User: The target is the penicillinase repressor: MKPLNLTKRERQIMNIFWNSDKPLSANDIAVQQQDLSKNTIQAVVRKLKNHDLLKVADIGYSGTVLTRLYSPNVTQEDFLAAELSDQSLLNLITNFIETNKDIDTLNNLEKMITERQGELKK
The starting nanobody is: QVQLQESGGGLVQPGSSLRLSCAASGFTFGEVWMHWVRQAPGKGPEWVSSIYEDGSLINYATSVKGRFSISRDNPSKTLYLQMNSLRPEDSAVYYCAAWDSDEDTISLDDFEYRGQGTQVTVSS

Modelled complex:
């Protein structure tokens, strides 16, 4: 199955949604990304919504205007994993382990691997 | 043809309750976000409340939060507004409205579908 191909700008905007802890409007994106026109942002948001990458998660109200607020409909991890072969995913995991400086994270990964290996041996 | 018909308004005293209904036809009711909007004489429209297609997401204007409760019954294509602890400033014509376009924003004056309204008057 072929994943949806996003342009560099579309991925930039989708990343803003993935990094947000709250729903955002198209105008919220325009305030953050002043190098993009409002029309461009609105077109991208519509495309992302129509492909089920974004959903309407809330409504905002100001004056006499209602505004749709959007959140991701898929996690960043699931979207990226759909683009990768098993070998590429393994390479990504390997690079994460090799560059990670947080010993607690590495210890948690070791524990998860050990537990999974035990499950498979039964 | 799309039709929205509000009912349940009336003249009541402060502190009273009313339940408004909105009967819908001519569109797929369970697939659109529904709204209550009110308008007092000589004033612009004011958003009251909104409810998502399956009822899972609900918002209220600050002025009515804690006193009003929106609900919908998709099988009967009916939208409701339970209004408790009514105040004189709640007096208005109440409209139900549907927002079915793909636009990111909508003006309260520009809803594609809204009813004729039902009058609510709160006075001693």
């Amino acid at each position: 199955m072929k994943p949806l191909n996003l342009t560099k700008r579309e991925r930039q905007i989708m990343n803003i949604f993935w990094n947000s802890d709250k729903p955002l409007s198209a105008n919220d994106i325009a305030v953050q990304q002043q190098d993009l026109s409002k029309n461009t942002i609105q077109a991208v948001v519509r495309k992302l919504k129509n492909h089920d990458l974004l959903k309407v998660a809330d409504i905002g109200y100001s004056g006499t205007v209602l505004t749709r607020l959007y959140s991701p409909n898929v996690t960043q991890e699931d979207f990226l994993a759909a683009e990768l072969s098993d070998q590429s995913l393994l390479n990504l995991i390997t690079n994460f382990i090799e560059t990670n400086k947080d010993i607690d994270t590495l210890n948690n990964l070791e524990k998860m691997i050990t537990e999974r290996q035990g499950e498979l041996k039964k | 043809q799309v039709q929205l018909q509000e009912s349940g308004g009336g003249l009541v005293q402060p502190g009273s309750s009313l339940r408004l209904s909105c009967a819908a036809s001519g569109f797929t009711f369970g697939e659109v976000w529904m709204h209550w909007v009110r308008q007092a004489p000589g004033k612009g429209p004011e958003w009251v409340s909104s409810i998502y297609e399956d009822g899972s997401l609900i918002n209220y204007a600050t002025s009515v939060k804690g006193r009003f409760s929106i609900s919908r019954d998709n099988p009967s294509k009916t939208l409701y507004l339970q209004m408790n602890s009514l105040r004189p400033e709640d007096s208005a014509v109440y409209y139900c409205a549907a927002w079915d376009s793909d636009e990111d924003t909508i003006s309260l004056d520009d809803f594609e579908y809204r009813g004729q309204g039902t009058q609510v008057t709160v006075s001693s």
Where do they meet?

Reply: The nanobody covers target strand residues between V56 and Y70, and its CDR3 pairs backbone to backbone with target T64, L66 and R68. Numbering is sequential along each chain, not an antibody scheme. All structures and binding changes here are computed, not measured.

User: Binder E103 has a backbone hydrogen bond with target R68. Does E103→T strengthen binding?

Reply: No, predicted binding is about level with the parent sequence, the best design so far, which stays. The bond persists, probably because it needs no particular side chain.

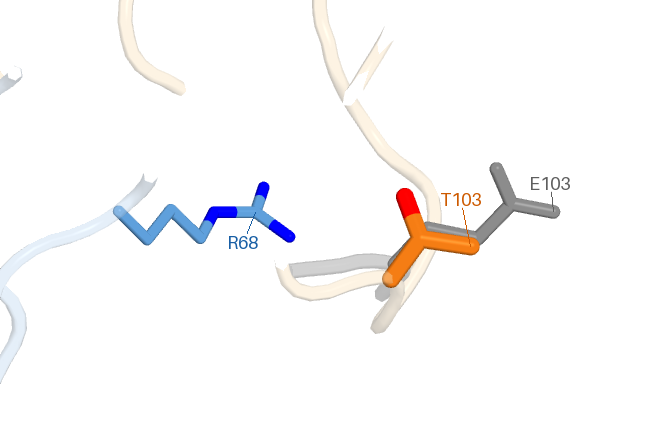
E103→T beside target R68, with the old side chain gray, the new one orange and target residues blue. These views use one predicted model apiece and draw its polar contacts as dashes; a bond that most other predictions lack is treated as absent in the text.

User: Binder L57 rests on target A57, S101 has a backbone hydrogen bond with target R68, and D102 grazes target K49 and R68. Would L57→M + S101→Q + D102→W help or hurt?

Reply: Hurt, by prediction. The candidate has no reliable modelled placement, so contacts cannot explain why.

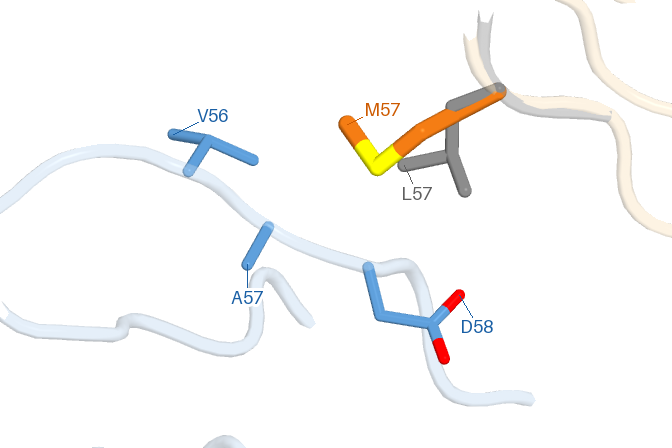
L57→M overlaid on the parent's pose, near target V56, A57 and D58.

User: Binder I106 pairs with target L66, while L108 nestles against target Y61, T64 and L66. I106→Y + L108→Q: good idea or bad?

Reply: Bad; predicted binding drops sharply, and the pose is uncertain. Added bulk at 106 or polarity at 108 could disturb the pairing.

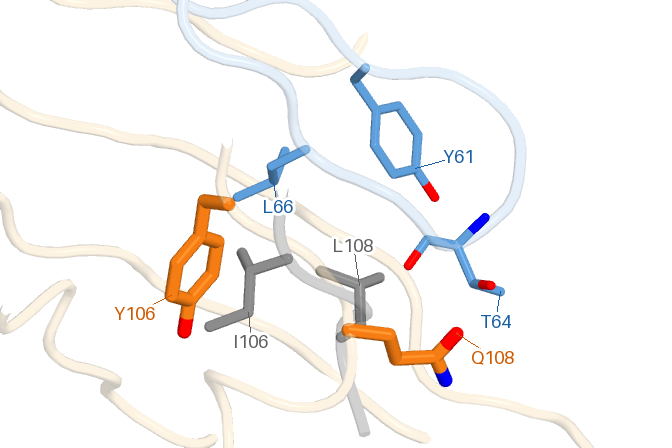
I106→Y + L108→Q overlaid on the parent's pose, near target Y61, T64 and L66.

User: Binder W33 covers target V56, D58 and I59, and H35 touches target L66. How does W33→K + H35→W compare with the parent sequence?

Reply: It falls far short in predicted affinity, with no dependable pose. Lost aromatic packing or crowding near target L66 may be responsible.

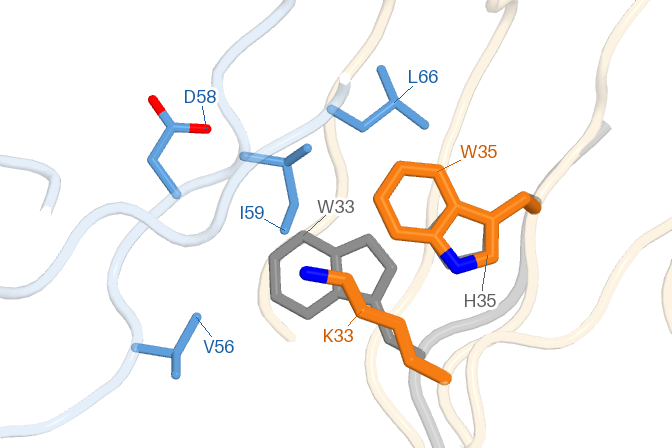
W33→K + H35→W with target V56, D58, I59 and L66.

User: Binder E103 and I106 have backbone bonds with target R68 and L66 respectively; D109 has no lasting contact. Does E103→T + I106→V + D109→Y strengthen binding?

Reply: Yes, stronger binding is predicted, and this becomes the parent sequence. Both bonds remain, V106 packs against target L66, and Y109 reaches target T64. Binder W33, Y52 and N59 gain contacts with target R68, V56 and I59 respectively. The added packing plausibly helps, though no single substitution can take credit.

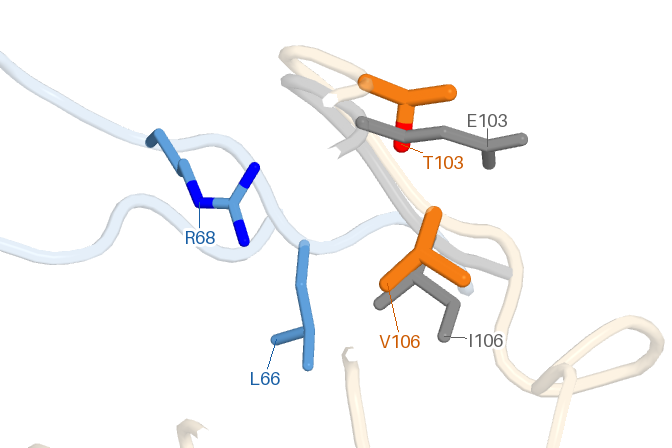
E103→T + I106→V with target L66 and R68.

User: Binder W33 now touches target V56, I59 and R68, H35 meets target L66, and Y52 meets target V56. Would W33→D + H35→W + Y52→M help or hurt?

Reply: It is predicted to hurt. D33 forms a salt bridge with target R68 and W35 still meets target L66, but M52 only brushes target V56. The charge pair apparently cannot replace the aromatic packing.

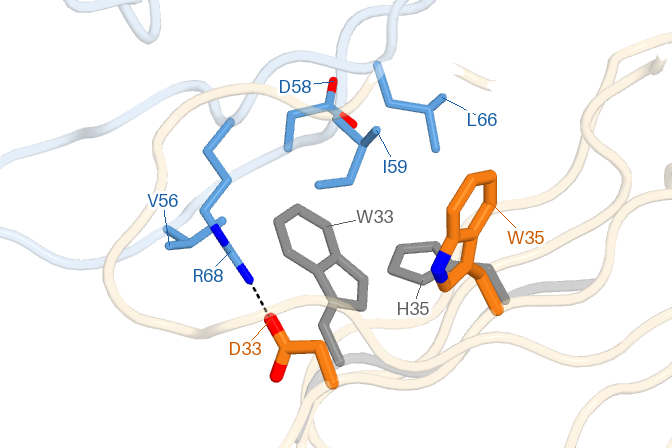
W33→D + H35→W with target V56, D58, I59, L66 and R68.

User: Binder D104 touches target A26, hydrogen-bonds to target Q42 and pairs with target R68. Is D104→T a good idea?

Reply: Yes, predicted affinity rises, and it is carried forward. T104 loses the Q42 bond but keeps the pairing and packs against target A26, Q42, V45 and Y70. Its methyl group and lack of charge probably suit this partly nonpolar patch. Binder D102 also trades contacts with target R46 for a hydrogen bond to target N50.

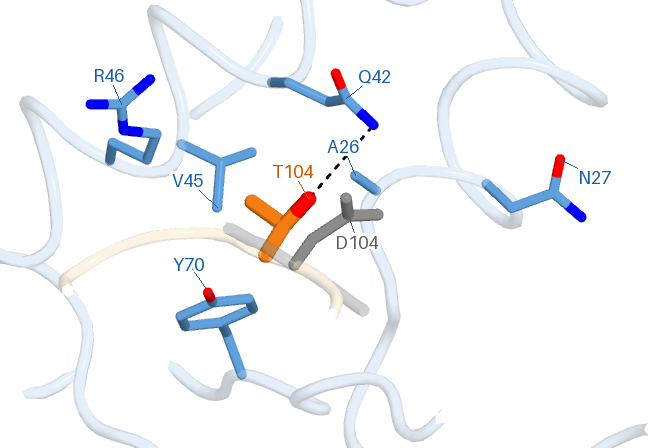
D104→T among target A26, Q42, V45 and Y70.

User: Binder L108 sits against target Y61, T64 and L66. How does L108→Y compare with the parent sequence?

Reply: It falls far short in the prediction. Y108 keeps target T64 and L66 but loses Y61, and binder W47 loses its backbone bond with that same residue. The ring seems to fit poorly, unsettling its neighbours.

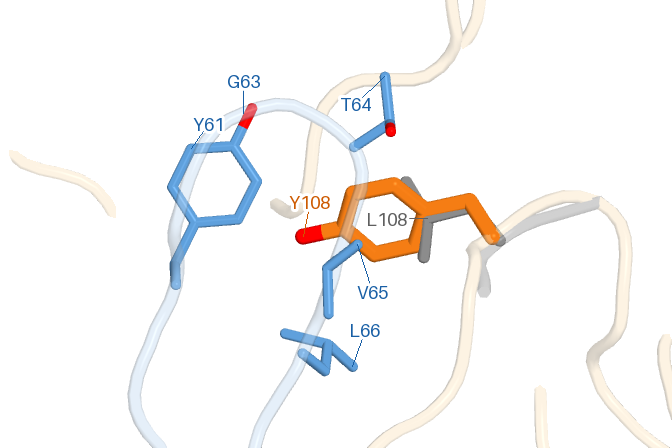
L108→Y with target Y61, T64 and L66.

User: Binder D110 has no stable target contact. Does D110→N strengthen binding?

Reply: No, modelled binding roughly matches the parent sequence, which stays. N110 also has no stable contact, so this charge probably matters little.

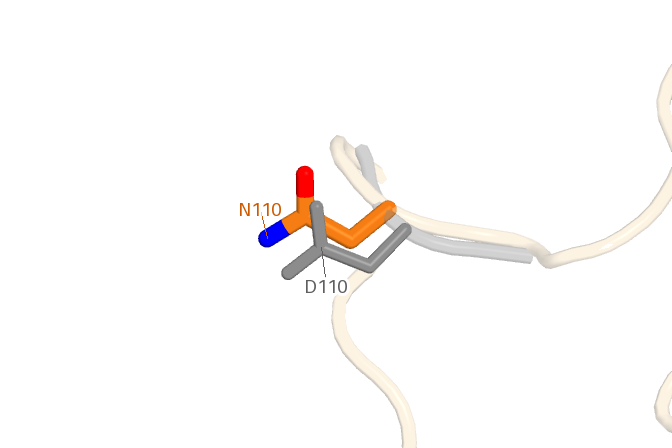
D110→N, with no target residue close enough to draw.

User: Binder D100 lacks a steady partner, T103 bonds with target R68, and T104 lies against target A26, Q42, V45 and Y70. Would D100→G + T103→Y + T104→D help or hurt?

Reply: Hurt, as modelled. The backbone bonds survive, but D104 packs only against target A26, and binder D102 loses target N50. Reduced packing may contribute, as may glycine's flexibility.

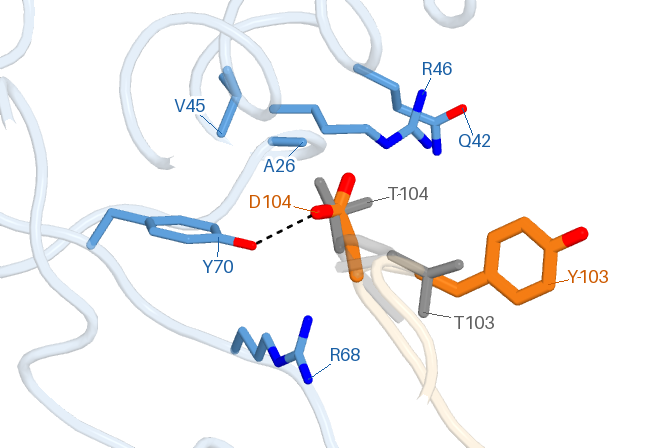
T103→Y + T104→D with target A26, Q42, V45, R68 and Y70.

User: Binder T104 occupies that same patch, Y109 touches target T64, and F111 touches target L66. T104→V + Y109→H + F111→K: good idea or bad?

Reply: Bad; expected binding falls steeply. H109 retains target T64, but V104's packing shrinks to target Q42, and binder K111 and H35 both lose target L66. Putting a charge in place of that leucine's hydrophobic cover is a plausible cause, though not isolated.

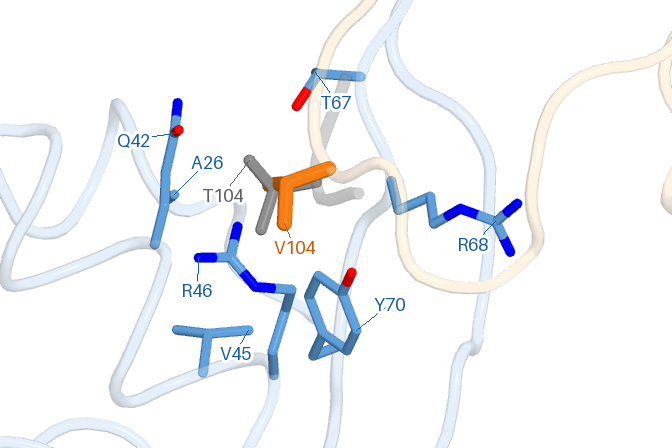
T104→V with target A26, Q42, T67, R68 and Y70.

User: Neither binder V32 nor D110 consistently touches the target. How does V32→S + D110→N compare with the parent sequence?

Reply: It is predicted to outperform the parent and replaces it. Neither new residue engages the target, and binder T104 loses target V45, so contacts do not explain the gain. Since D110→N alone changes little, V32→S or the combination seems responsible.

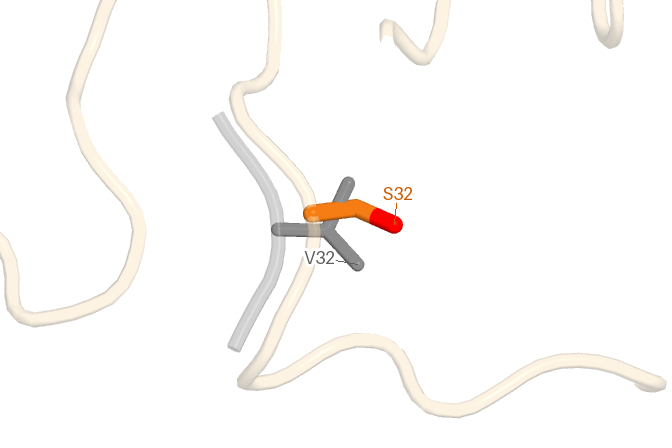
V32→S, with no target residue near enough to show.

User: Binder L108 contacts target Y61, T64 and L66. Does L108→I strengthen binding?

Reply: No, predicted binding holds steady, and L108 stays. Isoleucine keeps those contacts and the backbone pairing, probably because it is similarly sized and aliphatic.

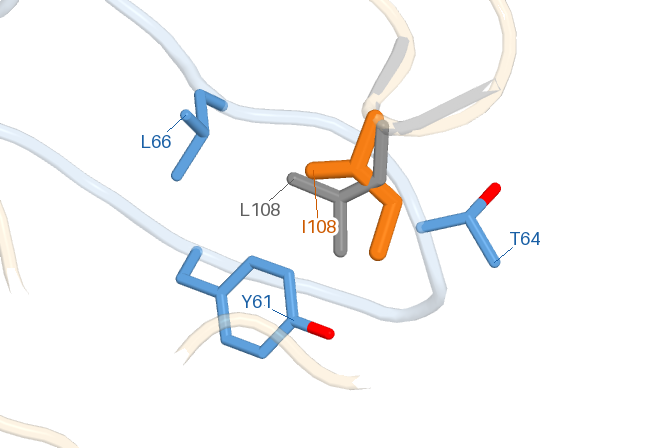
L108→I with target Y61, T64 and L66.

User: Binder W99 lies across target L66, T67 and R68. Would W99→S help or hurt?

Reply: Hurt greatly, according to the prediction. Serine holds none of those contacts, binder W33 loses target V56, and T104 loses target A26 and Q42. The broad ring likely braces the surrounding interface too.

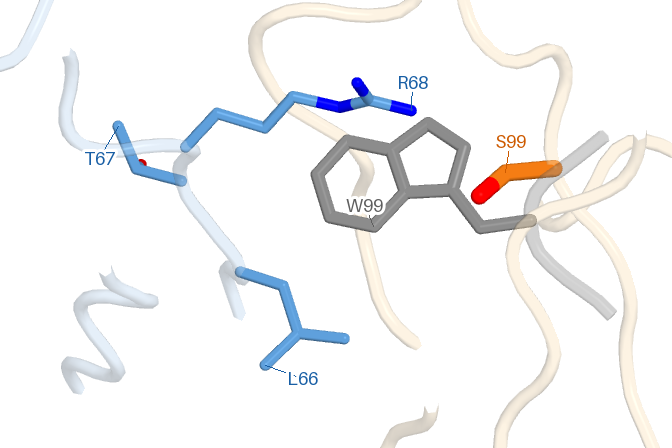
W99→S with target L66, T67 and R68.

User: Binder H35 meets target L66, and Y52 meets target V56. H35→Y + Y52→M: good idea or bad?

Reply: Neither, really; computed binding is similar, and the parent sequence stays. Y35 adds target I59, while M52 lets go of target V56 and nearby contacts shift. Gains and losses may cancel.

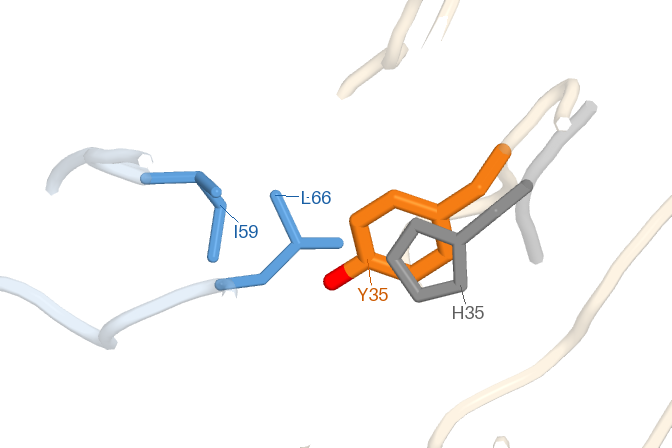
H35→Y with target I59 and L66.

User: Binder L57 touches target A57 and D58, and L108 touches target Y61, T64 and L66. How does L57→I + L108→W compare?

Reply: Its predicted affinity falls short, although I57 adds target V56 and W108 adds target G63 and V65. As with Y108, binder W47 loses its bond with target Y61, suggesting that rings at 108 disturb this edge.

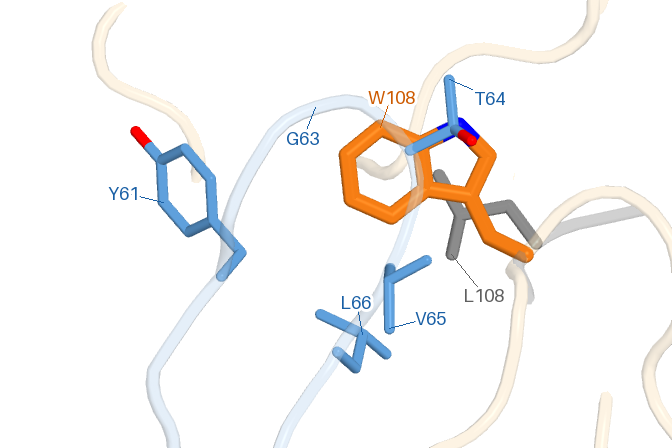
L108→W with target Y61, G63, T64, V65 and L66.

User: Binder W33 contacts target V56, I59 and R68, and T104 contacts target A26, Q42 and Y70. Does W33→F + T104→D strengthen binding?

Reply: No, predicted binding weakens. F33 reaches only target I59, and D104 packs only against target A26, despite hydrogen-bonding to target Y70. Thinner packing at either position could explain it.

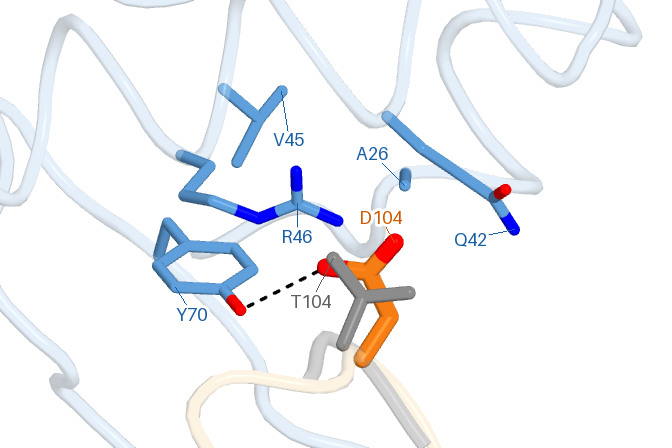
T104→D with target A26, Q42, V45, R46 and Y70.

User: Which candidate is best overall, and what does this target want?

Reply: The best carries V32→S + E103→T + D104→T + I106→V + D109→Y + D110→N and is predicted to bind far better than the start, with a confidently modelled interface.

Its sequence is: QVQLQESGGGLVQPGSSLRLSCAASGFTFGESWMHWVRQAPGKGPEWVSSIYEDGSLINYATSVKGRFSISRDNPSKTLYLQMNSLRPEDSAVYYCAAWDSDTTTVSLYNFEYRGQGTQVTVSS

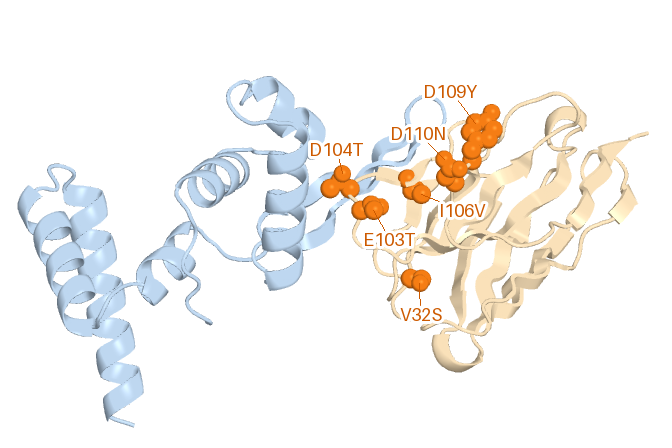
The final complex, with the target pale blue, the binder pale orange and the changed side chains as orange spheres.

The predictions favor a CDR3 whose positions 104, 106 and 108 pair with the backbone of target R68, L66 and T64, while binder H35, W47, W99, V106, L108 and F111 surround target L66. On the binder, they favor tryptophan at 99, threonine over aspartate at 104, and leucine or isoleucine at 108. Support for S32, W33, V106, Y109 and F111 comes only from combined substitutions.

They disfavor shrinking W99 to serine, aromatic rings at 108, and probably charges at 33 or 111. Preserving close, nonpolar packing around the paired backbones appears more useful than adding a salt bridge or extra bulk.